# A minibinder for 3-ketoacyl-CoA thiolase

The target is 3-ketoacyl-CoA thiolase from an Actinomycetes bacterium.

Target sequence: MTIDWLLRDTAAPSDVAPLSEYLAGSAEGKLMLPFCAACQHPLDLDQLHCDECAHQVRVWQIVEPAGRVTVSIMMNRVDARYVKQEAAYPVIEVSLNSGHRIIVSTSTVSDAPIASGTEVRLEFVQVGTQYIPRIINTAVKG

Starting binder: GEDFTPEDIRAYLRRMGPYAESLLKAHGLDLEESDDEDLALAIVHYMPPINPDLTRKILVYFFEN

Predicted starting complex, target first:
Amino acid sequence: MTIDWLLRDTAAPSDVAPLSEYLAGSAEGKLMLPFCAACQHPLDLDQLHCDECAHQVRVWQIVEPAGRVTVSIMMNRVDARYVKQEAAYPVIEVSLNSGHRIIVSTSTVSDAPIASGTEVRLEFVQVGTQYIPRIINTAVKG
Amino acid sequence: GEDFTPEDIRAYLRRMGPYAESLLKAHGLDLEESDDEDLALAIVHYMPPINPDLTRKILVYFFEN
């Protein structure tokens, strides 16, 4: 059970649509994301229509919490309303093996971006009463 | 791609309706009165990957050097 190193408890996401199923999954250690019911195209959390076939019904499924880094930047606007950190921190886009994209930071403190193309896995950390995914950045075992 | 402007942030938050309104109010922000950057910070910190394309554009526009 790991407390998030980055977000203040007051920055925890709210358990309301469109986040309800996503957060319910996270509380069970599962990455729950939507797909098009017709063609199985991966959908963003707020997406009402499939951008592949225009179908309007979504299904939620547990996806593998793993993917490849596509964008990694250092957030240089450190705002105490949101974060406990006093220095820049990484903000990373991961293209999940499921085809979804997700933007997360690391599970432990980091002052560096992760190179694009790096294969990563996610784990869940606690913010207030909610859980959120973070990139596993534990030191390499010898 | 498509051109991003800060007006896209407000349009998105209006579309999100009660979720965005509740989130902004809890942190002393107002959709019509708050600065673009304050609204951008709210999206990238409180609304994790709800819309990753918009979030990435916000990060590049406001917060990447």

Every structure and outcome here is a computed prediction, and none comes from an experiment.

## Helix 4 and the target's strands

We begin with L59M+N65D, and predicted binding is essentially unchanged. The binder's Leu59 rests against the target's Ile73 and Val91. Methionine keeps that hydrophobic contact and reaches the target's Met75 too, with no evident benefit. Residue 65 only grazes the target's Asn76 either way. The starting design remains the incumbent, our best so far.

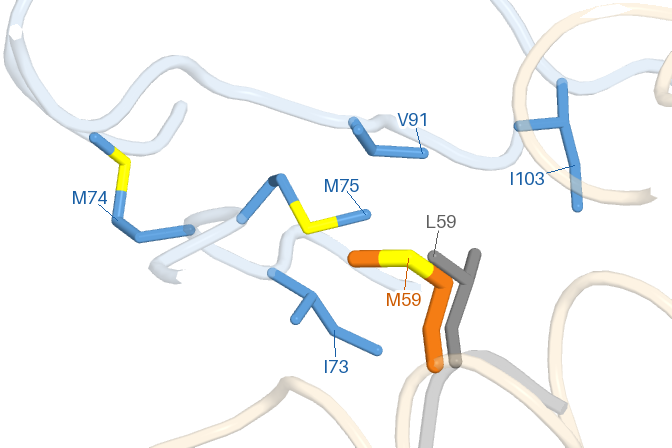
L59M, with the old side chain in gray, the new one in orange, and target residues including Ile73, Met75 and Val91 in blue. Only one of the repeated predictions is pictured each time, with dashes for its possible hydrogen bonds; the discussion ignores those that don't recur across predictions.

Next, L59F+E64D ranks lower. Phenylalanine meets the same target residues as methionine, but its rigid ring may fit less easily. Shortening the binder's Glu64 also removes its contact with the target's Ile73, so either swap could be responsible.

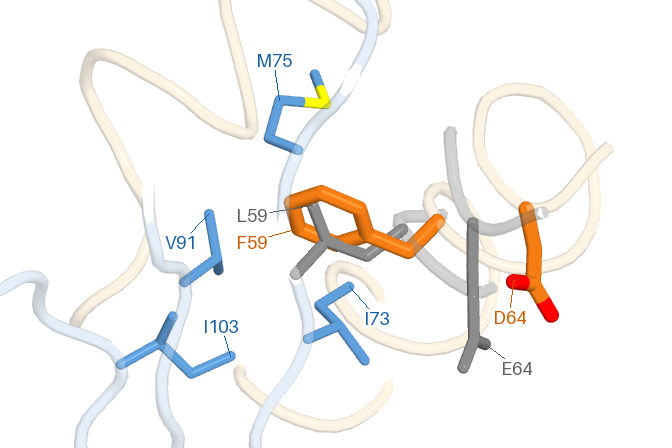
L59F and E64D beside the target's Ile73, Met75 and Val91.

V44H+F63V is expected to hurt. The binder's Phe63 lies against the target's Met75 and Arg77, with a backbone hydrogen bond to Asn76, whereas valine only skims the surface. At position 44, histidine adds contact with the target's Val91 and a hydrogen bond to Tyr89. Those gains may not repay the loss of a broad aromatic ring.

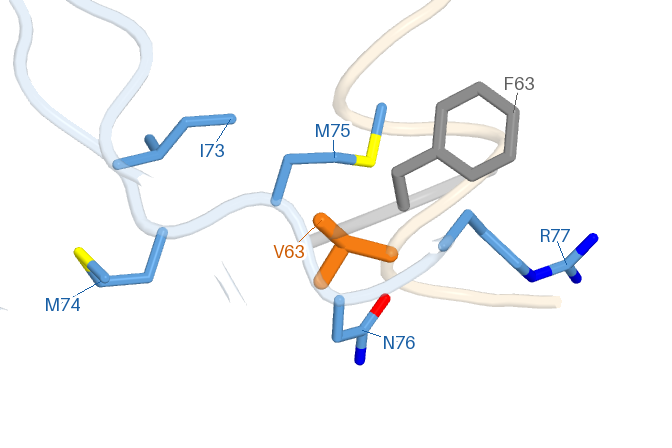
F63V near the target's Met75, Asn76 and Arg77.

## Helix 3 and the target's Ala11

With D38Q+Y46K, predicted binding holds about level. Glutamine gives up the salt bridge from the binder's Asp38 to the target's Arg81. Lysine trades Tyr46's contact with the target's Tyr82 for hydrogen bonding to the backbone of Ala11 and Ala12. The changes may offset each other, and we keep the incumbent.

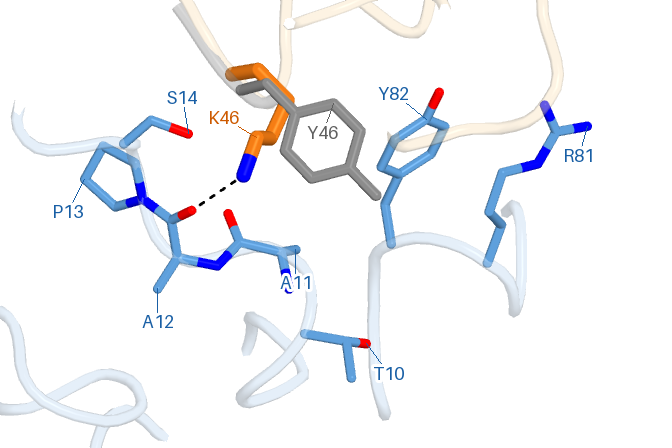
Y46K among the target's Ala11, Ala12 and Tyr82.

Y12N+A40G+Y46L gives a better predicted binder. Leucine keeps tyrosine's contacts with the target's Ala11 and Tyr82, suggesting that a smaller hydrophobic group suffices. The binder's Asp38 gains a salt bridge to the target's Arg77, while nearing the like-charged Asp79. Yet binder positions 12, 50 and 51 lose hydrogen bonds to the target's Asp46, and position 40 has no lasting contact. The contacts do not clearly explain the gain, but all three swaps enter the new incumbent.

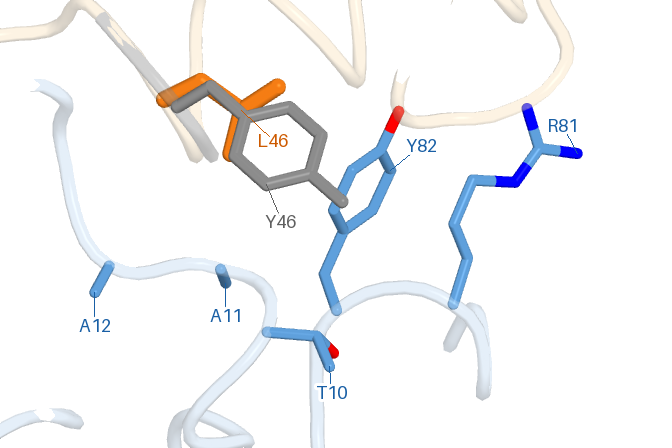
Y46L beside the target's Ala11 and Tyr82.

## Around the target's Arg77

E37P+L41S+N51H ranks far lower. The binder's Glu37 and Asp38 both lose their salt bridges to the target's Arg77, and proline may disturb the helix. Serine replaces Leu41's packing against the target's Met75, Arg77 and Asp79 with a hydrogen bond to Asp79, probably a poor exchange. Position 51 stays marginal.

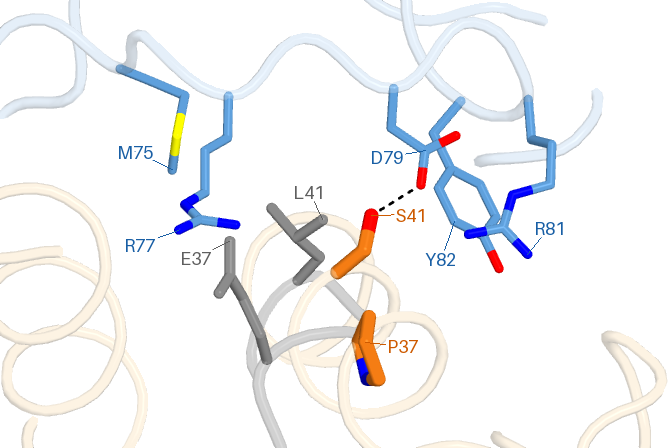
L41S and E37P near the target's Met75, Arg77 and Asp79.

E37G+L41F reduces predicted binding. Phenylalanine reaches the target's Tyr82 and Val83 but leaves Arg77. Glycine offers that arginine a backbone hydrogen bond in place of a salt bridge, so the lost charge pairing is a plausible cost.

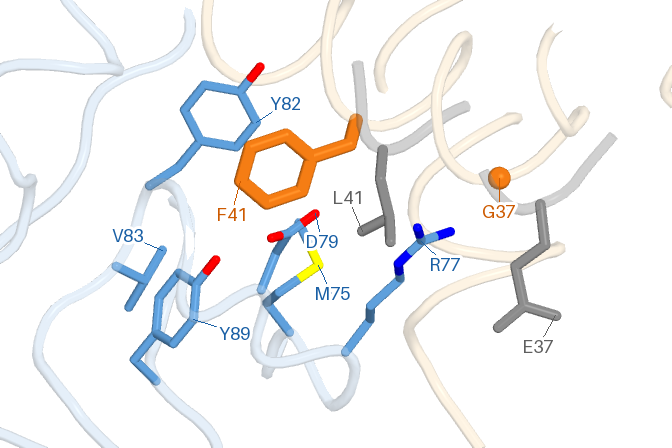
L41F and E37G with the target's Arg77, Tyr82 and Val83.

By the model, L23Y+E37I+L41R is less likely to bind. The binder's new Arg41 pairs with the target's Asp79 but sits near the positive Arg81. Both binder salt bridges to the target's Arg77 disappear, and position 23 loses its faint contact. These three designs all remove Glu37 and Leu41 together, so we cannot separate their contributions.

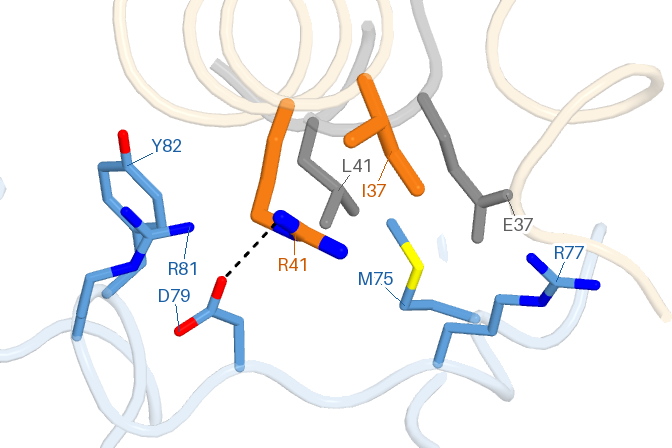
L41R and E37I facing the target's Arg77, Asp79 and Arg81.

## The binder's loops and helix 4

L29V+E64Q ranks about level, and the incumbent stays. Binder position 29 remains at the fringe of the target's Tyr82. Glutamine preserves Glu64's contact with the target's Ile73, which suggests that length matters more than charge here.

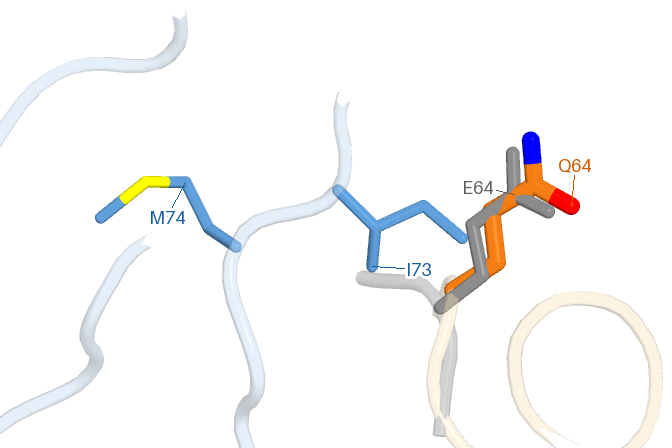
E64Q beside the target's Ile73 and Met74.

P52K+L59Y is a much poorer predicted binder. Lysine forms a salt bridge with the target's Asp44, but brings positive charge against Arg101 and removes the rigid proline at the start of the binder's helix 4. Tyrosine hydrogen-bonds to the backbone of the target's Met74 while losing Val91. New polar bonds do not guarantee a better fit.

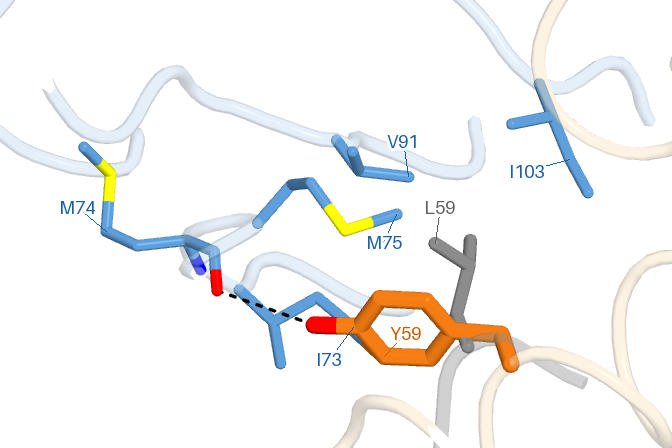
L59Y among the target's Ile73, Met74, Met75 and Val91.

For D38Q+L59M, predicted binding is reduced, although each swap appeared earlier in a neutral pair. Methionine again adds the target's Met75. The binder's Asp38, however, now has Arg77 as its target partner, and glutamine forfeits that salt bridge. The changed context may explain the difference.

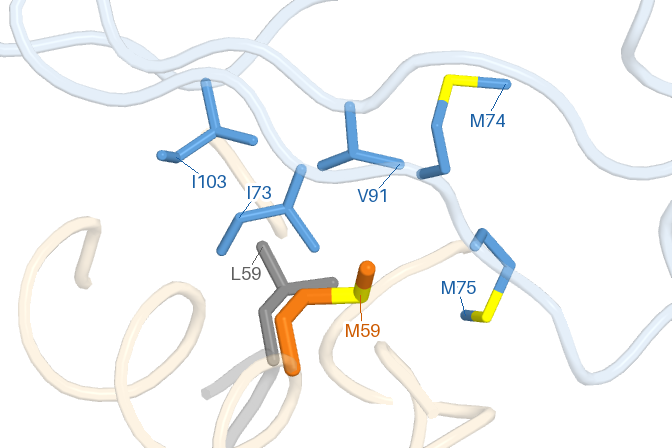
L59M against the target's Ile73, Met75 and Val91.

V44N+P48R is expected to hurt badly, and the model cannot place the binder reliably. In the incumbent, Val44 brushes the target's Met75 and Pro48 rests on its Ile103. Polar groups may suit these hydrophobic surfaces poorly, and losing proline may loosen the loop, but we have no dependable new contacts to check.

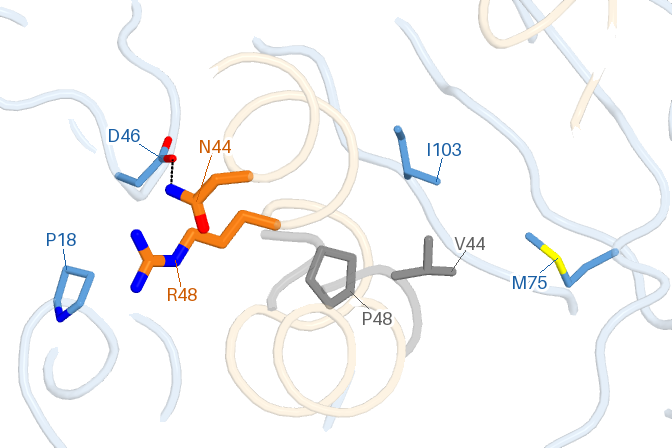
P48R and V44N with the target's Met75 and Ile103.

## Around the target's Tyr82 and Met75

H27N+L46Y ranks lower. The binder's His27 hydrogen-bonds to the backbone of the target's Thr10 and leans on Tyr82. Asparagine loses the bond and most of that contact. Restoring tyrosine at 46 adds the target's Ala12, yet the result fits the earlier hint that leucine is enough.

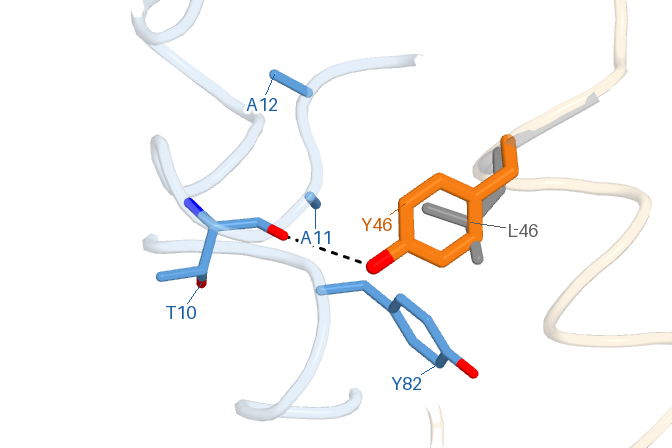
L46Y near the target's Ala11, Ala12 and Tyr82.

With H45N+L59A, predicted binding is improved, and we carry both swaps forward. Asparagine retains histidine's contact with the target's Tyr82 and its hydrogen bond to Tyr89. Alanine keeps the target's Ile73 but gives up Val91. Meanwhile, the binder's Val44 settles against the target's Met75, Leu41 reaches Tyr82, and His27 gains a backbone hydrogen bond with Arg81. Smaller side chains may let the helices seat more closely, though neither swap is tested alone.

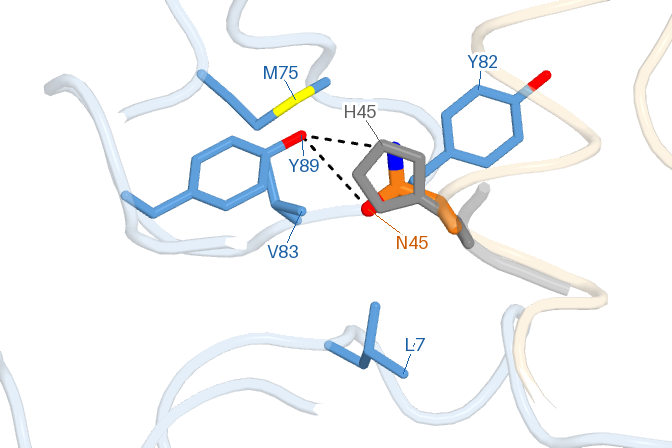
H45N beside the target's Tyr82 and Tyr89.

E37I+V44S is far less likely to bind, by the model. The binder's Val44 now fits against the target's Met75 and Val91, and small, polar serine gives up most of that packing. Isoleucine cannot replace Glu37's salt bridge to the target's Arg77, and the binder's Asp38 switches from that arginine to Arg81. Both the hydrophobic and the charged losses probably matter.

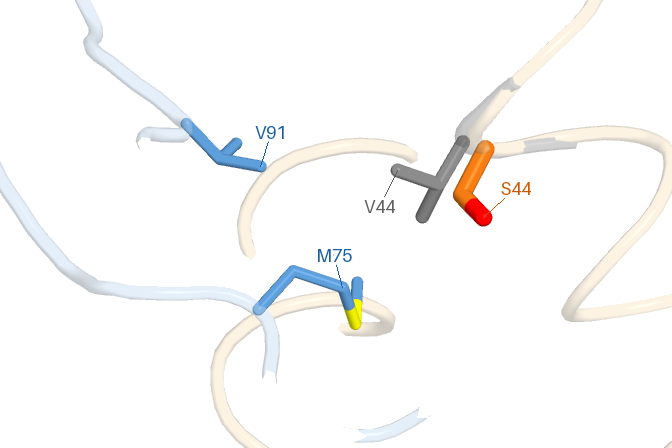
V44S facing the target's Met75 and Val91.

## Loops and edges

L29I+N51Y is a poorer predicted binder. Both swaps firm up slight contacts, isoleucine with the target's Tyr82 and tyrosine with its Asp46. However, the binder's Pro52 loses the target's Ile103. The bulky ring next door may displace it, although the contacts leave the cause uncertain.

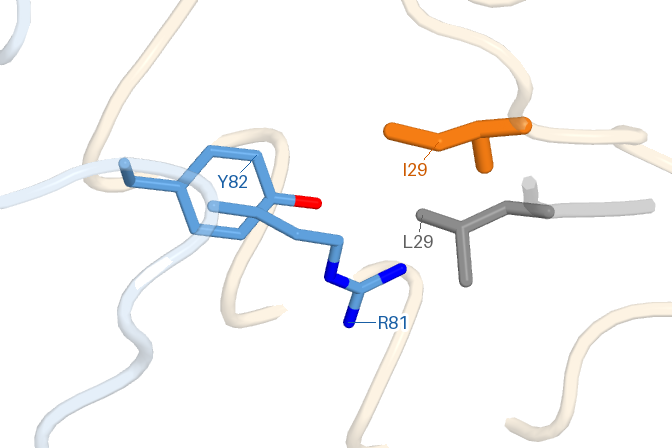
L29I near the target's Arg81 and Tyr82.

L46R+P49I sharply reduces predicted binding and leaves no trustworthy bound structure. The swaps remove Leu46 from the target's Ala11 and Tyr82, and Pro49 from its Tyr22. Since lysine was tolerated at 46 in an earlier pair, positive charge alone is a doubtful explanation. The binder's loop may depend on proline for its shape.

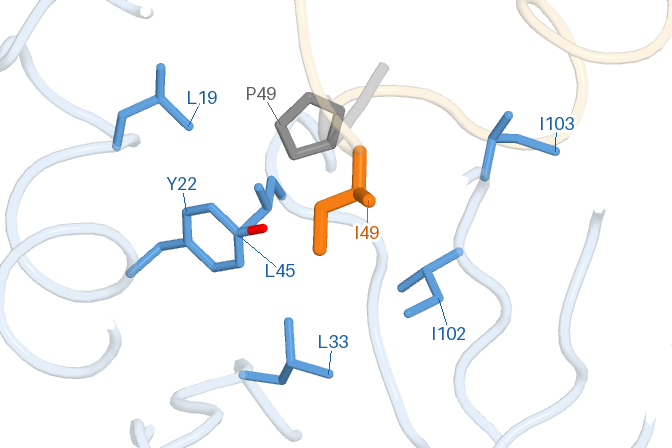
P49I among the target's Leu19, Tyr22 and Ile102.

N12F+N65Q ranks higher and becomes the incumbent. Glutamine keeps the backbone hydrogen bond to the target's Met74 and the contact with Asn76, and adds packing against Met74. Phenylalanine, like asparagine, only grazes the target's Asp46. Nearby, the binder's Arg15 gains a salt bridge to that aspartate, and Ile50 gains a backbone hydrogen bond to the target's Leu45. Some of the benefit may therefore be indirect.

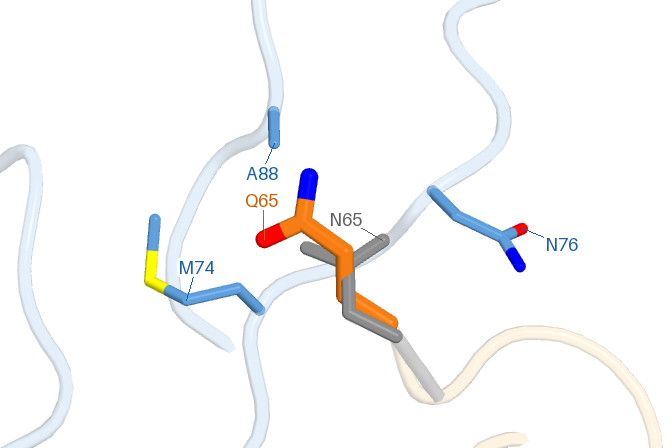
N65Q beside the target's Met74 and Asn76.

## What this target wants

That incumbent is the best design overall. It differs from the start by Y12F+A40G+H45N+Y46L+L59A+N65Q, ranks far higher, and has a confidently predicted interface.

Final binder: GEDFTPEDIRAFLRRMGPYAESLLKAHGLDLEESDDEDLGLAIVNLMPPINPDLTRKIAVYFFEQ

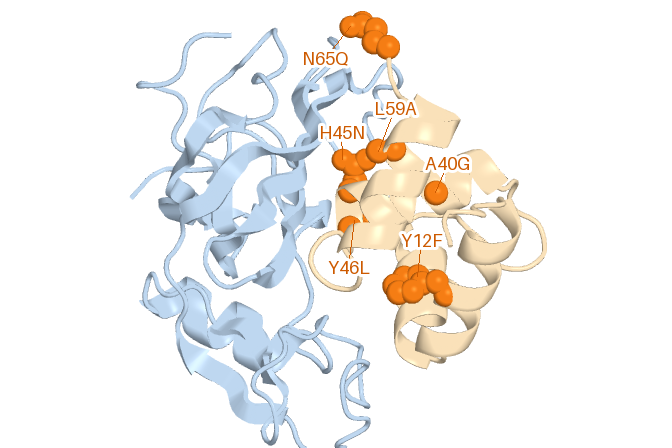
The final complex, with the target in pale blue, the binder in pale orange, and side chains that differ from the start as orange spheres.

The predictions favor moderately sized hydrophobic residues along the binder's helix 3: Leu41 by the target's Arg77 and Tyr82, Val44 on Met75 and Val91, and Leu46 on Ala11 and Tyr82. In helix 4, they favor a small residue at 59 over the target's Ile73 and an aromatic ring at 63 over Met75 and Arg77. Between those helices, the binder's Pro48, Pro49, Ile50 and Pro52 cover a patch including the target's Leu19, Tyr22 and Ile103.

The favored polar groups have specific partners. The binder's acidic Glu37 and Asp38 meet the target's Arg77, and its Arg15 and Arg56 meet Asp46 and Glu93, respectively. Its His27 hydrogen-bonds to the target's Thr10 backbone, Asn45 to Tyr89, and the tail to Met74 and Asn76.

Because the swaps come in groups, advice on any one position is an inference. Still, the predictions argue against removing the acid at 37, putting polar residues at 44, placing aromatic rings at 59, shrinking Phe63 or replacing the interface prolines. They favor keeping the existing fit over adding bulk just to reach another target residue.